# A nanobody against a YCII-related domain protein

The target, a YCII-related domain-containing protein from Alphaproteobacteria: MSKFIYVYHGGSKPESEAEQQRVMAAWGAWMEGLGAKLVDGGAPVGLSKTVSASGTADDGGANPISGYSMVDAANHAEAAKMAEGCPIIEDGGSVEVAEVLSM

The starting nanobody: ELQLVESGGGLVQAGGSLTVSCAASGRLFSFYWMGWSRQAPGKERELVAVISSRGTTLYADTVKGRFTISRDNAKNTLYLQMNSLKPEDTAMYYCAAGLPPLREFAYWGQGTQVTVSG

A model of the two together, with the target as the first chain:
Amino acid sequence: MSKFIYVYHGGSKPESEAEQQRVMAAWGAWMEGLGAKLVDGGAPVGLSKTVSASGTADDGGANPISGYSMVDAANHAEAAKMAEGCPIIEDGGSVEVAEVLSM
Amino acid sequence: ELQLVESGGGLVQAGGSLTVSCAASGRLFSFYWMGWSRQAPGKERELVAVISSRGTTLYADTVKGRFTISRDNAKNTLYLQMNSLKPEDTAMYYCAAGLPPLREFAYWGQGTQVTVSG
């Protein structure tokens, strides 16, 4: 088992209480399906800044993050397959999947 | 579906302490980011404190250093320990829950009243 970070990008804000409940139920069902492999449910994140040699930009580039989670998976392909069910994809967003290398 | 029920509110003298609790029923409590908001009569609801699924906390400036948010995932319970209470802390206190990447709470409790006298 290796540890992977899911970095969420984009997604749409729910426009009503009913839509919020549907979205929360979909996320709950997906996370239940991950089961014990879901190591950290994560958190939302605020607006990004990007710091580089040319200074600080008040954005996260072309694809800023909106939240994260952590999972255990046998390999990168499995971690990516597990992310295919994430509700953010239906909401126009994406899941970036990267291994957290053990040290 | 997550259901949230607050308890522990009451009347307390200024300078006193009080802990309010939020019992959650439903699945996946350990994966929700949780928070407390409050609303005084005639005022807008304001965020008091949040705690991530792993226990990282953030506080409003008005309560920082006096209030402590915590969670017990084994008991599906969220807490707010309030110390050095002031009359300005008088409000209805609401428990709330959200999931990433949602920046807004989607589930709310009915609230518990905290009244600080003196």

The target site comprised a helical stretch from Q20 to E32, a loop from L38 to V45, and neighbours including Y8, P14, S66 and I88. Numbering is sequential along each chain and follows no antibody scheme.

All structures and outcomes were computed rather than measured, with rankings reflecting how a structure prediction model rated each variant's interface. Each trial mutated the current lead, beginning with the starting nanobody, which could not be placed reliably on the target.

## Trial 1

P100→N with R103→Y, both in CDR3, ranked lower than the start. The pair exchanged a rigid ring for an amide and a positive charge for an aromatic group. Neither design docked convincingly, so contacts could not explain the drop.

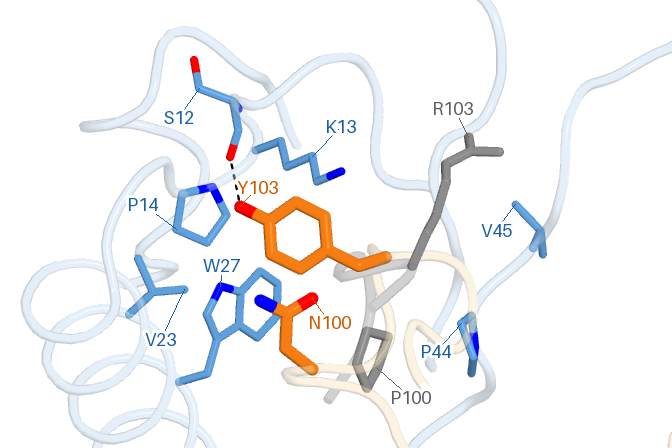
P100→N and R103→Y near target P14, W27 and P44, with old side chains gray, new ones orange and target residues blue. These views use one predicted model apiece and draw its polar contacts as dashes; the description keeps to bonds found in a majority of the models.

## Trial 2

L99→W and P101→L in CDR3 also ranked lower. Both added hydrophobic bulk, but the nanobody's placement remained uncertain, leaving the cause unclear.

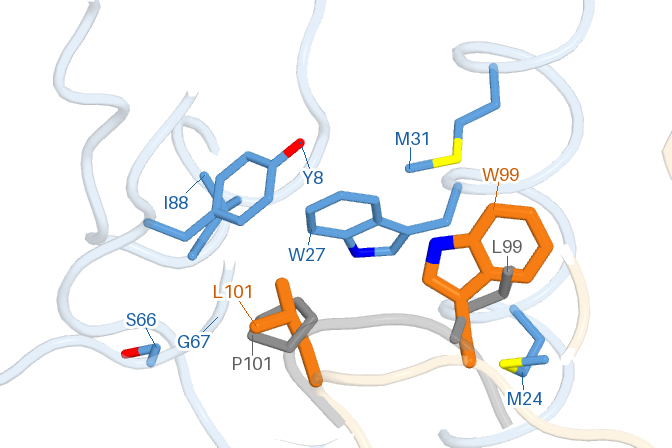
L99→W and P101→L with target Y8, M24, W27 and M31.

## Trial 3

With R103→P and A106→G in CDR3, the design ranked higher and became the current lead. A defined complex emerged, in which P103 grazed target P44 and G106 brushed target Q20, Q21 and M24. Such light contacts suggested an effect on loop shape, since proline restricts the backbone and glycine frees it.

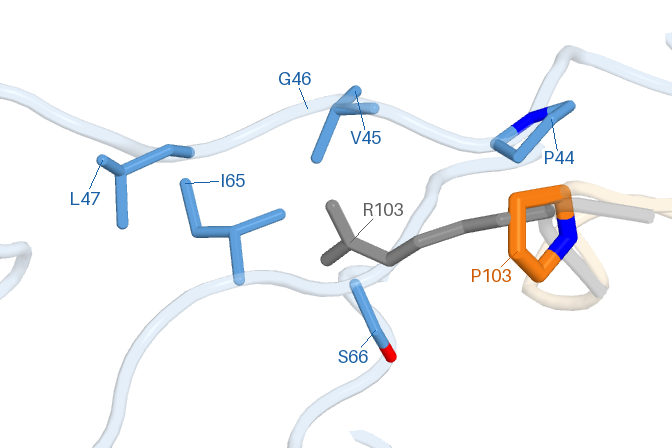
R103→P beside target P44, V45 and S66.

## Trial 4

F31→I in CDR1 and L99→V in CDR3 ranked higher together, and both were kept. I31 retained phenylalanine's contacts with target M31 and L38 and added G28 and E32. V99, like leucine, rested against target M24 and W27. Elsewhere, binder L102 reached target P14, while binder R54 lost its salt bridge to target D40. The smaller, branched side chains may have seated better against the helix.

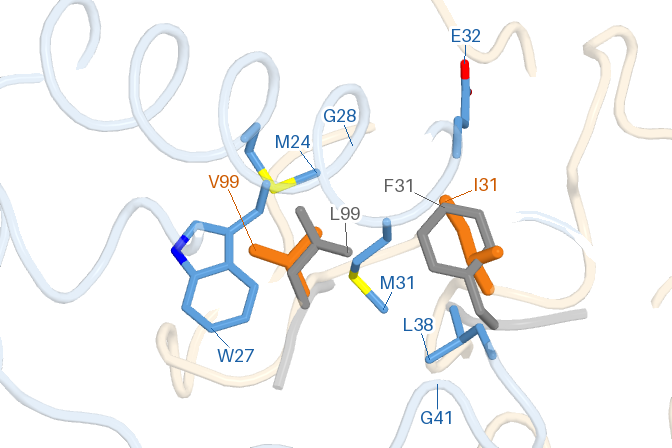
F31→I and L99→V with target M24, W27, M31 and L38.

## Trial 5

I31→Q combined with P100→I ranked far lower. In the current lead, I31 lay against target M31 and L38, and P100 nestled among target Y8, W27 and M31. The variant had no reliable placement. A polar amide on that greasy surface, or loss of the proline ring, could have been responsible.

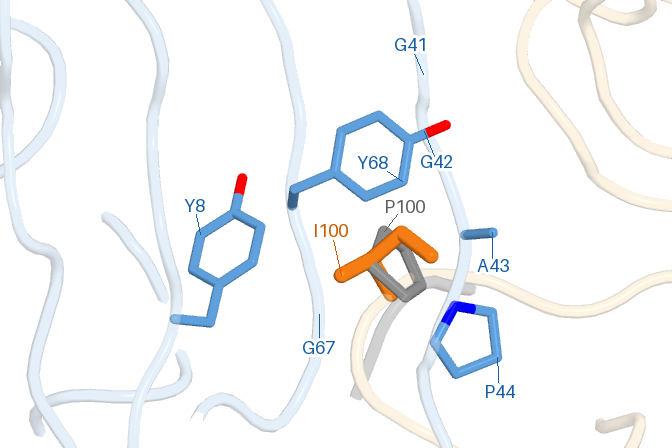
P100→I near target Y8, A43, P44 and Y68.

## Trial 6

P103→Q left the ranking about unchanged. Glutamine replaced a glancing contact with target P44 by a hydrogen bond to the backbone of target V45. The bond brought no evident benefit, perhaps because ordering a flexible side chain has a cost, and proline stayed.

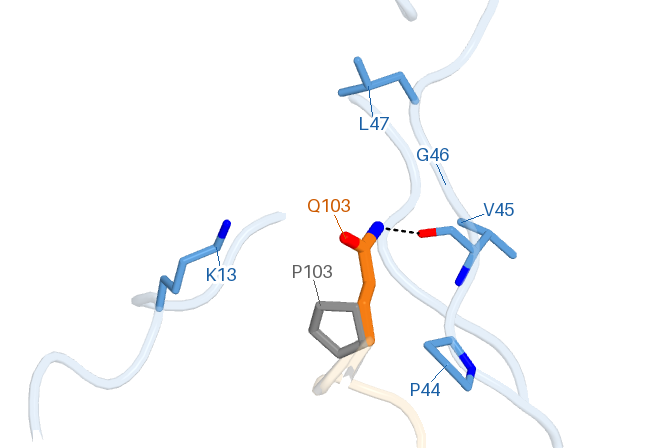
P103→Q beside target P44 and V45.

## Trial 7

The CDR3 pair L102→V and G106→E ranked far lower. L102 had contacted target P14, V23 and M24, and the G106 backbone had hydrogen-bonded to target Q21. The variant no longer docked convincingly. Valine may have lacked reach, or glutamate may have disturbed a backbone shape suited to glycine.

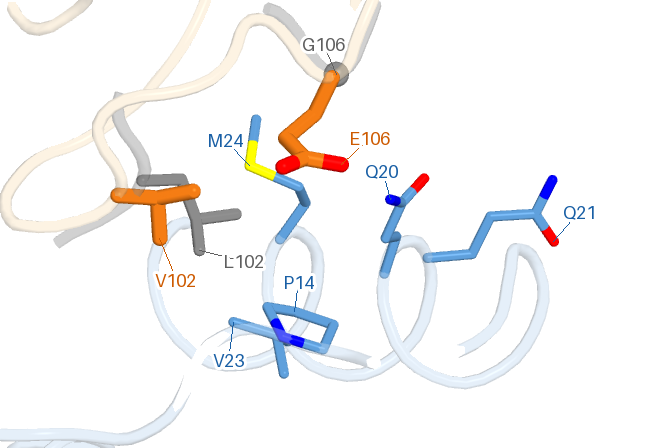
L102→V and G106→E with target P14, Q21, V23 and M24.

## Trial 8

L28→P in CDR1, together with the reversion V99→L, ranked lower. Proline kept the contact with target E32, and L99 spread beyond target M24 and W27 to G28 and M31. Binder P100 and P101 gained contacts too, but I31 left target L38, and S53 lost its hydrogen bonds to target D40 and G41. Extra packing in CDR3 apparently came at the other loops' expense.

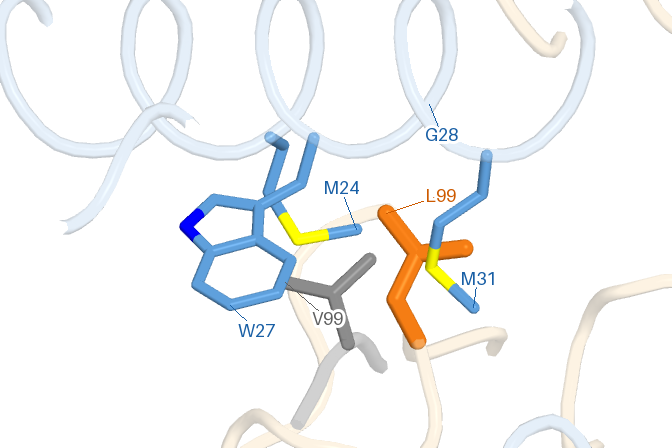
V99→L against target M24, W27, G28 and M31.

## Trial 9

On its own, L28→T ranked higher and was carried forward. Leucine had simply leaned on target E32, whereas threonine also hydrogen-bonded to it through both backbone and side chain. A small, polar residue was probably a better neighbour for the carboxylate than a bulky hydrocarbon.

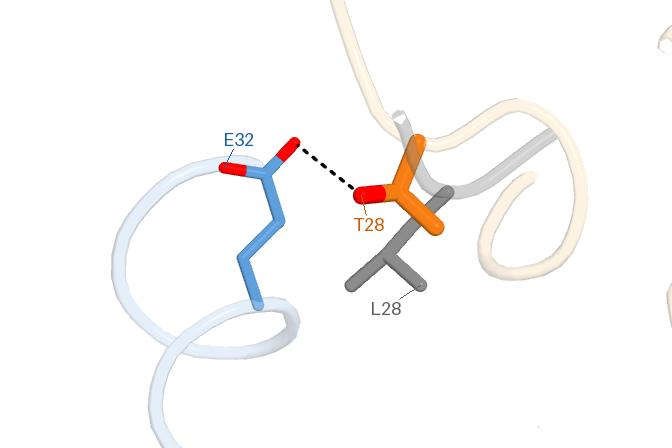
L28→T beside target E32.

## Trial 10

T28→N and F105→N gave a design that ranked far lower. N28 had no lasting contact with the target, forfeiting threonine's bonds to target E32. In CDR3, N105 formed a backbone hydrogen bond to target Q20, which phenylalanine had only skimmed. Loss of either the CDR1 contact or the aromatic ring may have outweighed that gain.

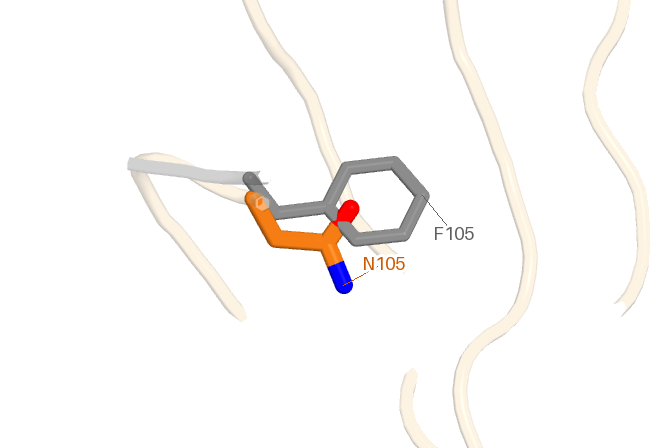
F105→N, with no target residue close enough to be drawn.

## Trial 11

S53→R in CDR2, paired with P100→A, ranked far lower. Serine had hydrogen-bonded to target D40 and the G41 backbone, but the variant could not be placed with confidence. Although arginine complements aspartate in charge, it may have been too long here. Alanine also offered less surface than proline to target Y8, W27 and M31.

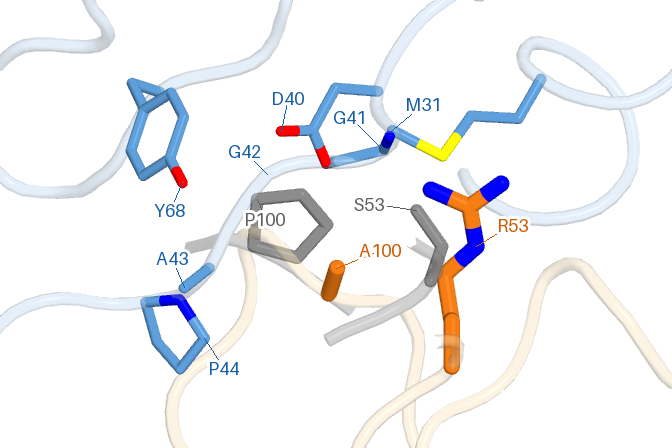
S53→R and P100→A with target M31, D40, G41 and P44.

## Trial 12

After G98→M and L102→W in CDR3, the design ranked far lower. G98 had just reached target M24, while L102 lay against target P14 and V23. Both replacements were much larger, and crowding could explain why a defined complex was lost.

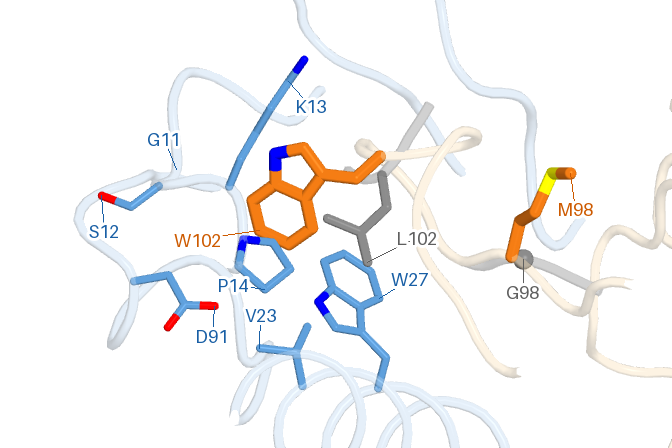
G98→M and L102→W near target P14, V23 and W27.

## Trial 13

T28→E with E104→R ranked lower. E28 preserved the packing and backbone bond to target E32 but lost the side-chain bond, and bringing like charges together probably hurt. In CDR3, position 104 made only faint contact with target Q20, whichever charge it carried.

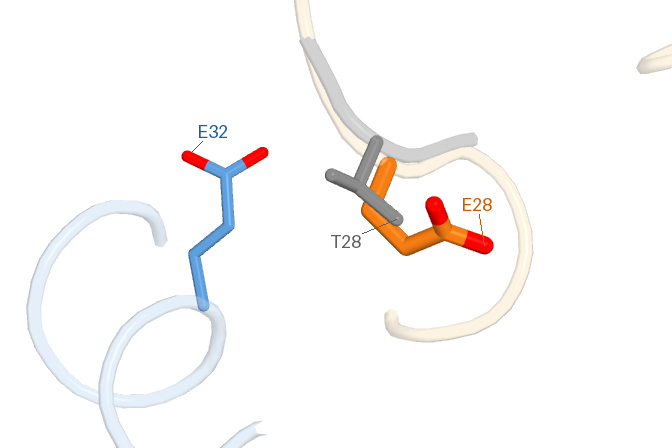
T28→E beside target E32.

## Trial 14

The single mutation P100→G ranked lower. Proline's close fit against target Y8, W27 and M31 gave way to light touches on W27, M31, A43 and P44. Binder P101 picked up target Y8, while binder R54 lost its packing against target V39. The proline ring likely supplied both nonpolar surface and stiffness.

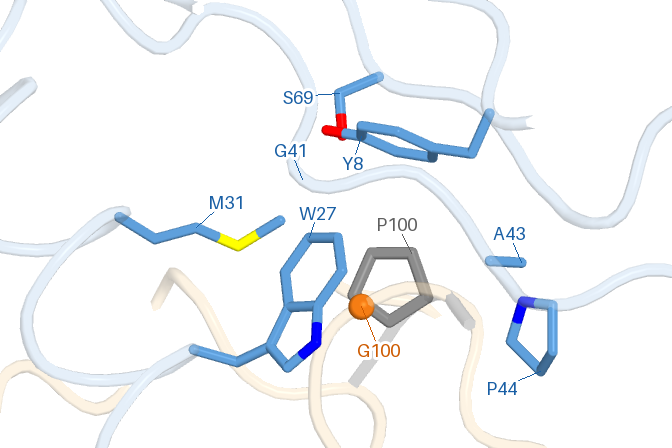
P100→G among target Y8, W27, M31 and P44.

## Trial 15

G98→V and P101→V together ranked far lower. V98 met target A43 instead of grazing M24, and V101 added target Y8, S66 and I88 to proline's contact with W27. CDR1 formed new hydrogen bonds to target D40 and G41, but binder T28 lost its backbone bond to target E32, and binder I31 and W33 left target G28 and P44, respectively. The added bulk seemed to shift the nanobody into a poorer fit.

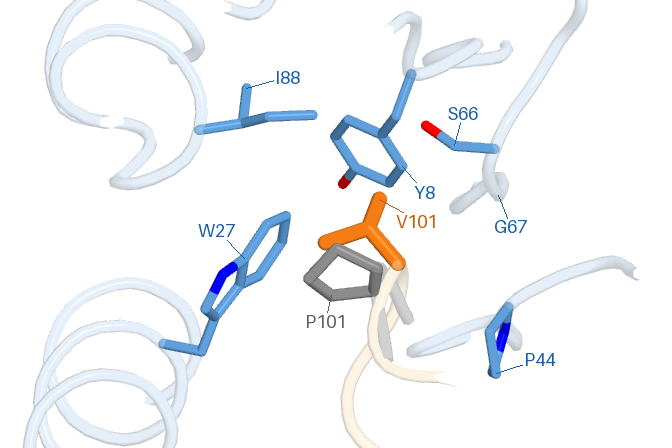
P101→V with target Y8, W27, S66 and I88.

## Trial 16

A97→L plus P100→W in CDR3 likewise ranked far lower. A97 had scarcely touched target M24, and P100 already fitted against target Y8, W27 and M31. The variant had no dependable placement, possibly because the enlarged loop no longer fitted the site.

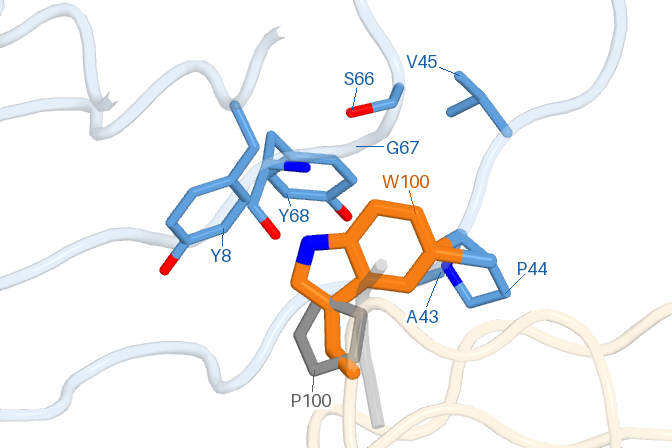
P100→W near target Y8, P44, S66 and Y68.

## Trial 17

A variant carrying P100→Q and P101→I ranked lower. Q100 kept target M31 but traded Y8 and W27 for the G41–A43 stretch, hydrogen-bonding to the G41 backbone. I101 extended from target W27 to S66 and I88, while binder T28 lost its backbone bond to target E32. The new contacts apparently could not replace the prolines' shape and packing.

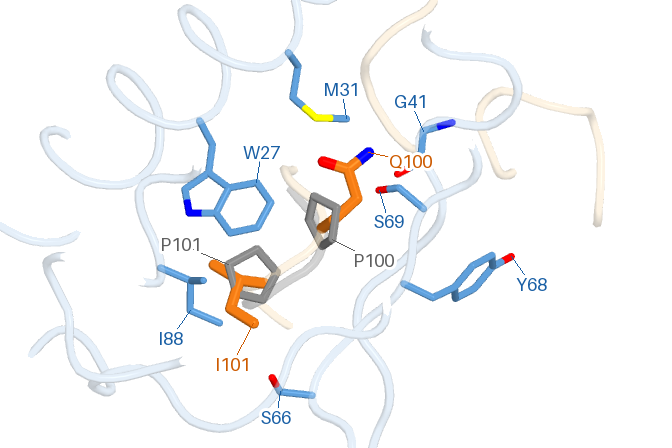
P100→Q and P101→I with target W27, M31, G41, S66 and I88.

## Trial 18

T28→G and W33→I in CDR1 ranked about level with the current lead and were not adopted. Glycine gave up the hydrogen bonds to target E32, and I33 lay against target G42 and A43, whereas tryptophan had covered P44. Either the mutations offset each other, or those bonds mattered less than avoiding bulk at position 28.

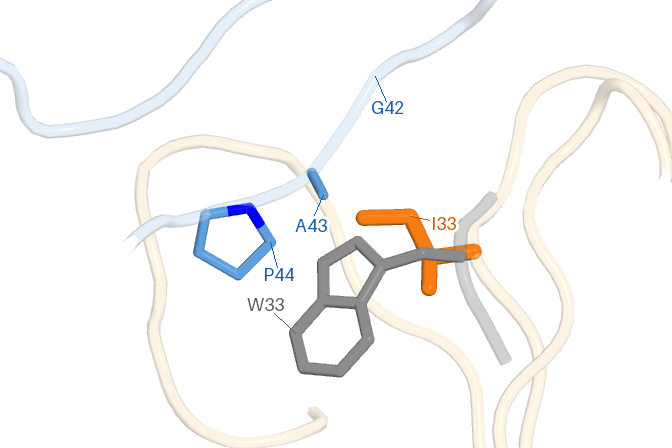
W33→I beside target G42, A43 and P44.

## Trial 19

S52→Y with R54→G, both in CDR2, ranked far higher and were kept. Serine had only brushed target G42, whereas tyrosine settled against A43. Arginine had contacted target V39 and D40 and hydrogen-bonded to the V39 backbone; glycine instead bonded to D40 through its own backbone. Binder R27 also gained contact with target G28 and A29. An aromatic face and a flexible turn may have let CDR2 fit the target loop more closely, though neither mutation was tested alone.

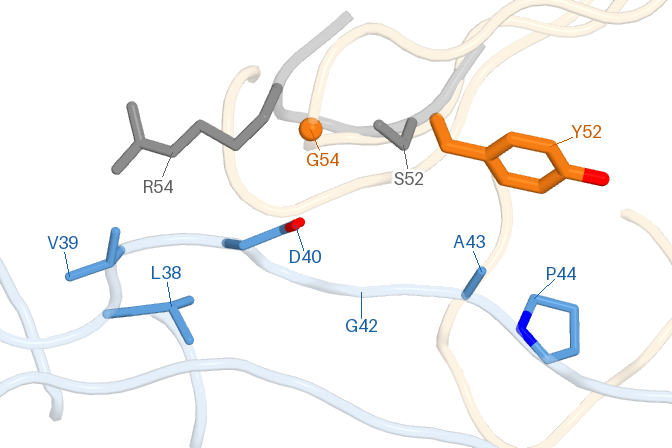
S52→Y and R54→G with target V39, D40, G42 and A43.

## The final design and what the target favors

The best design came from trial 19 and carried L28→T, F31→I, S52→Y, R54→G, L99→V, R103→P and A106→G. It ranked far higher than the start, with a confidently predicted interface.

Its sequence: ELQLVESGGGLVQAGGSLTVSCAASGRTFSIYWMGWSRQAPGKERELVAVIYSGGTTLYADTVKGRFTISRDNAKNTLYLQMNSLKPEDTAMYYCAAGVPPLPEFGYWGQGTQVTVSG

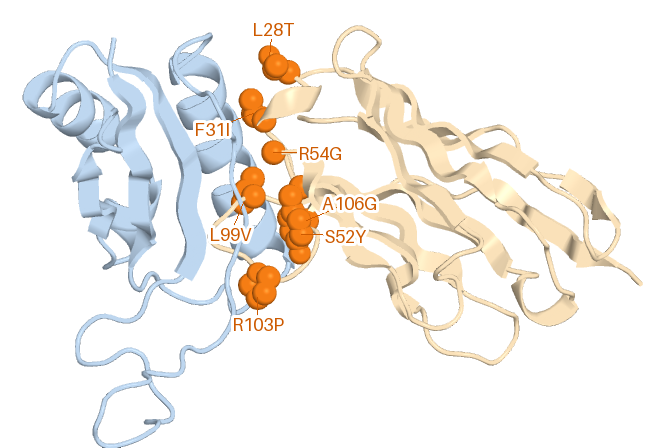
The whole final complex, with the target pale blue, the binder pale orange and side chains that differ from the start as orange spheres.

The predictions favored a compact, nonpolar CDR3 centred on target W27. Binder V99 met target M24 and W27, P100 fitted among target Y8, W27 and M31, and P101 rested on target W27. At the flanks, binder L102 covered target P14 and V23, Y107 met target M24, and the G106 backbone bonded to target Q21.

In CDR1, they favored branched, hydrophobic I31 against target M31 and L38, with polar partners for target E32: a hydrogen bond from T28 and a salt bridge from R27. Along the target loop, they favored aromatic binder residues, W33 and Y52, over P44 and A43, and small ones, S53 and G54, beside G41 and D40.

The predictions disfavored every variant that replaced binder P100 or enlarged positions 97 to 99, although most of those mutations came in pairs. Additional contacts were not enough to improve predicted binding, particularly when they displaced existing ones in CDR1 or CDR2.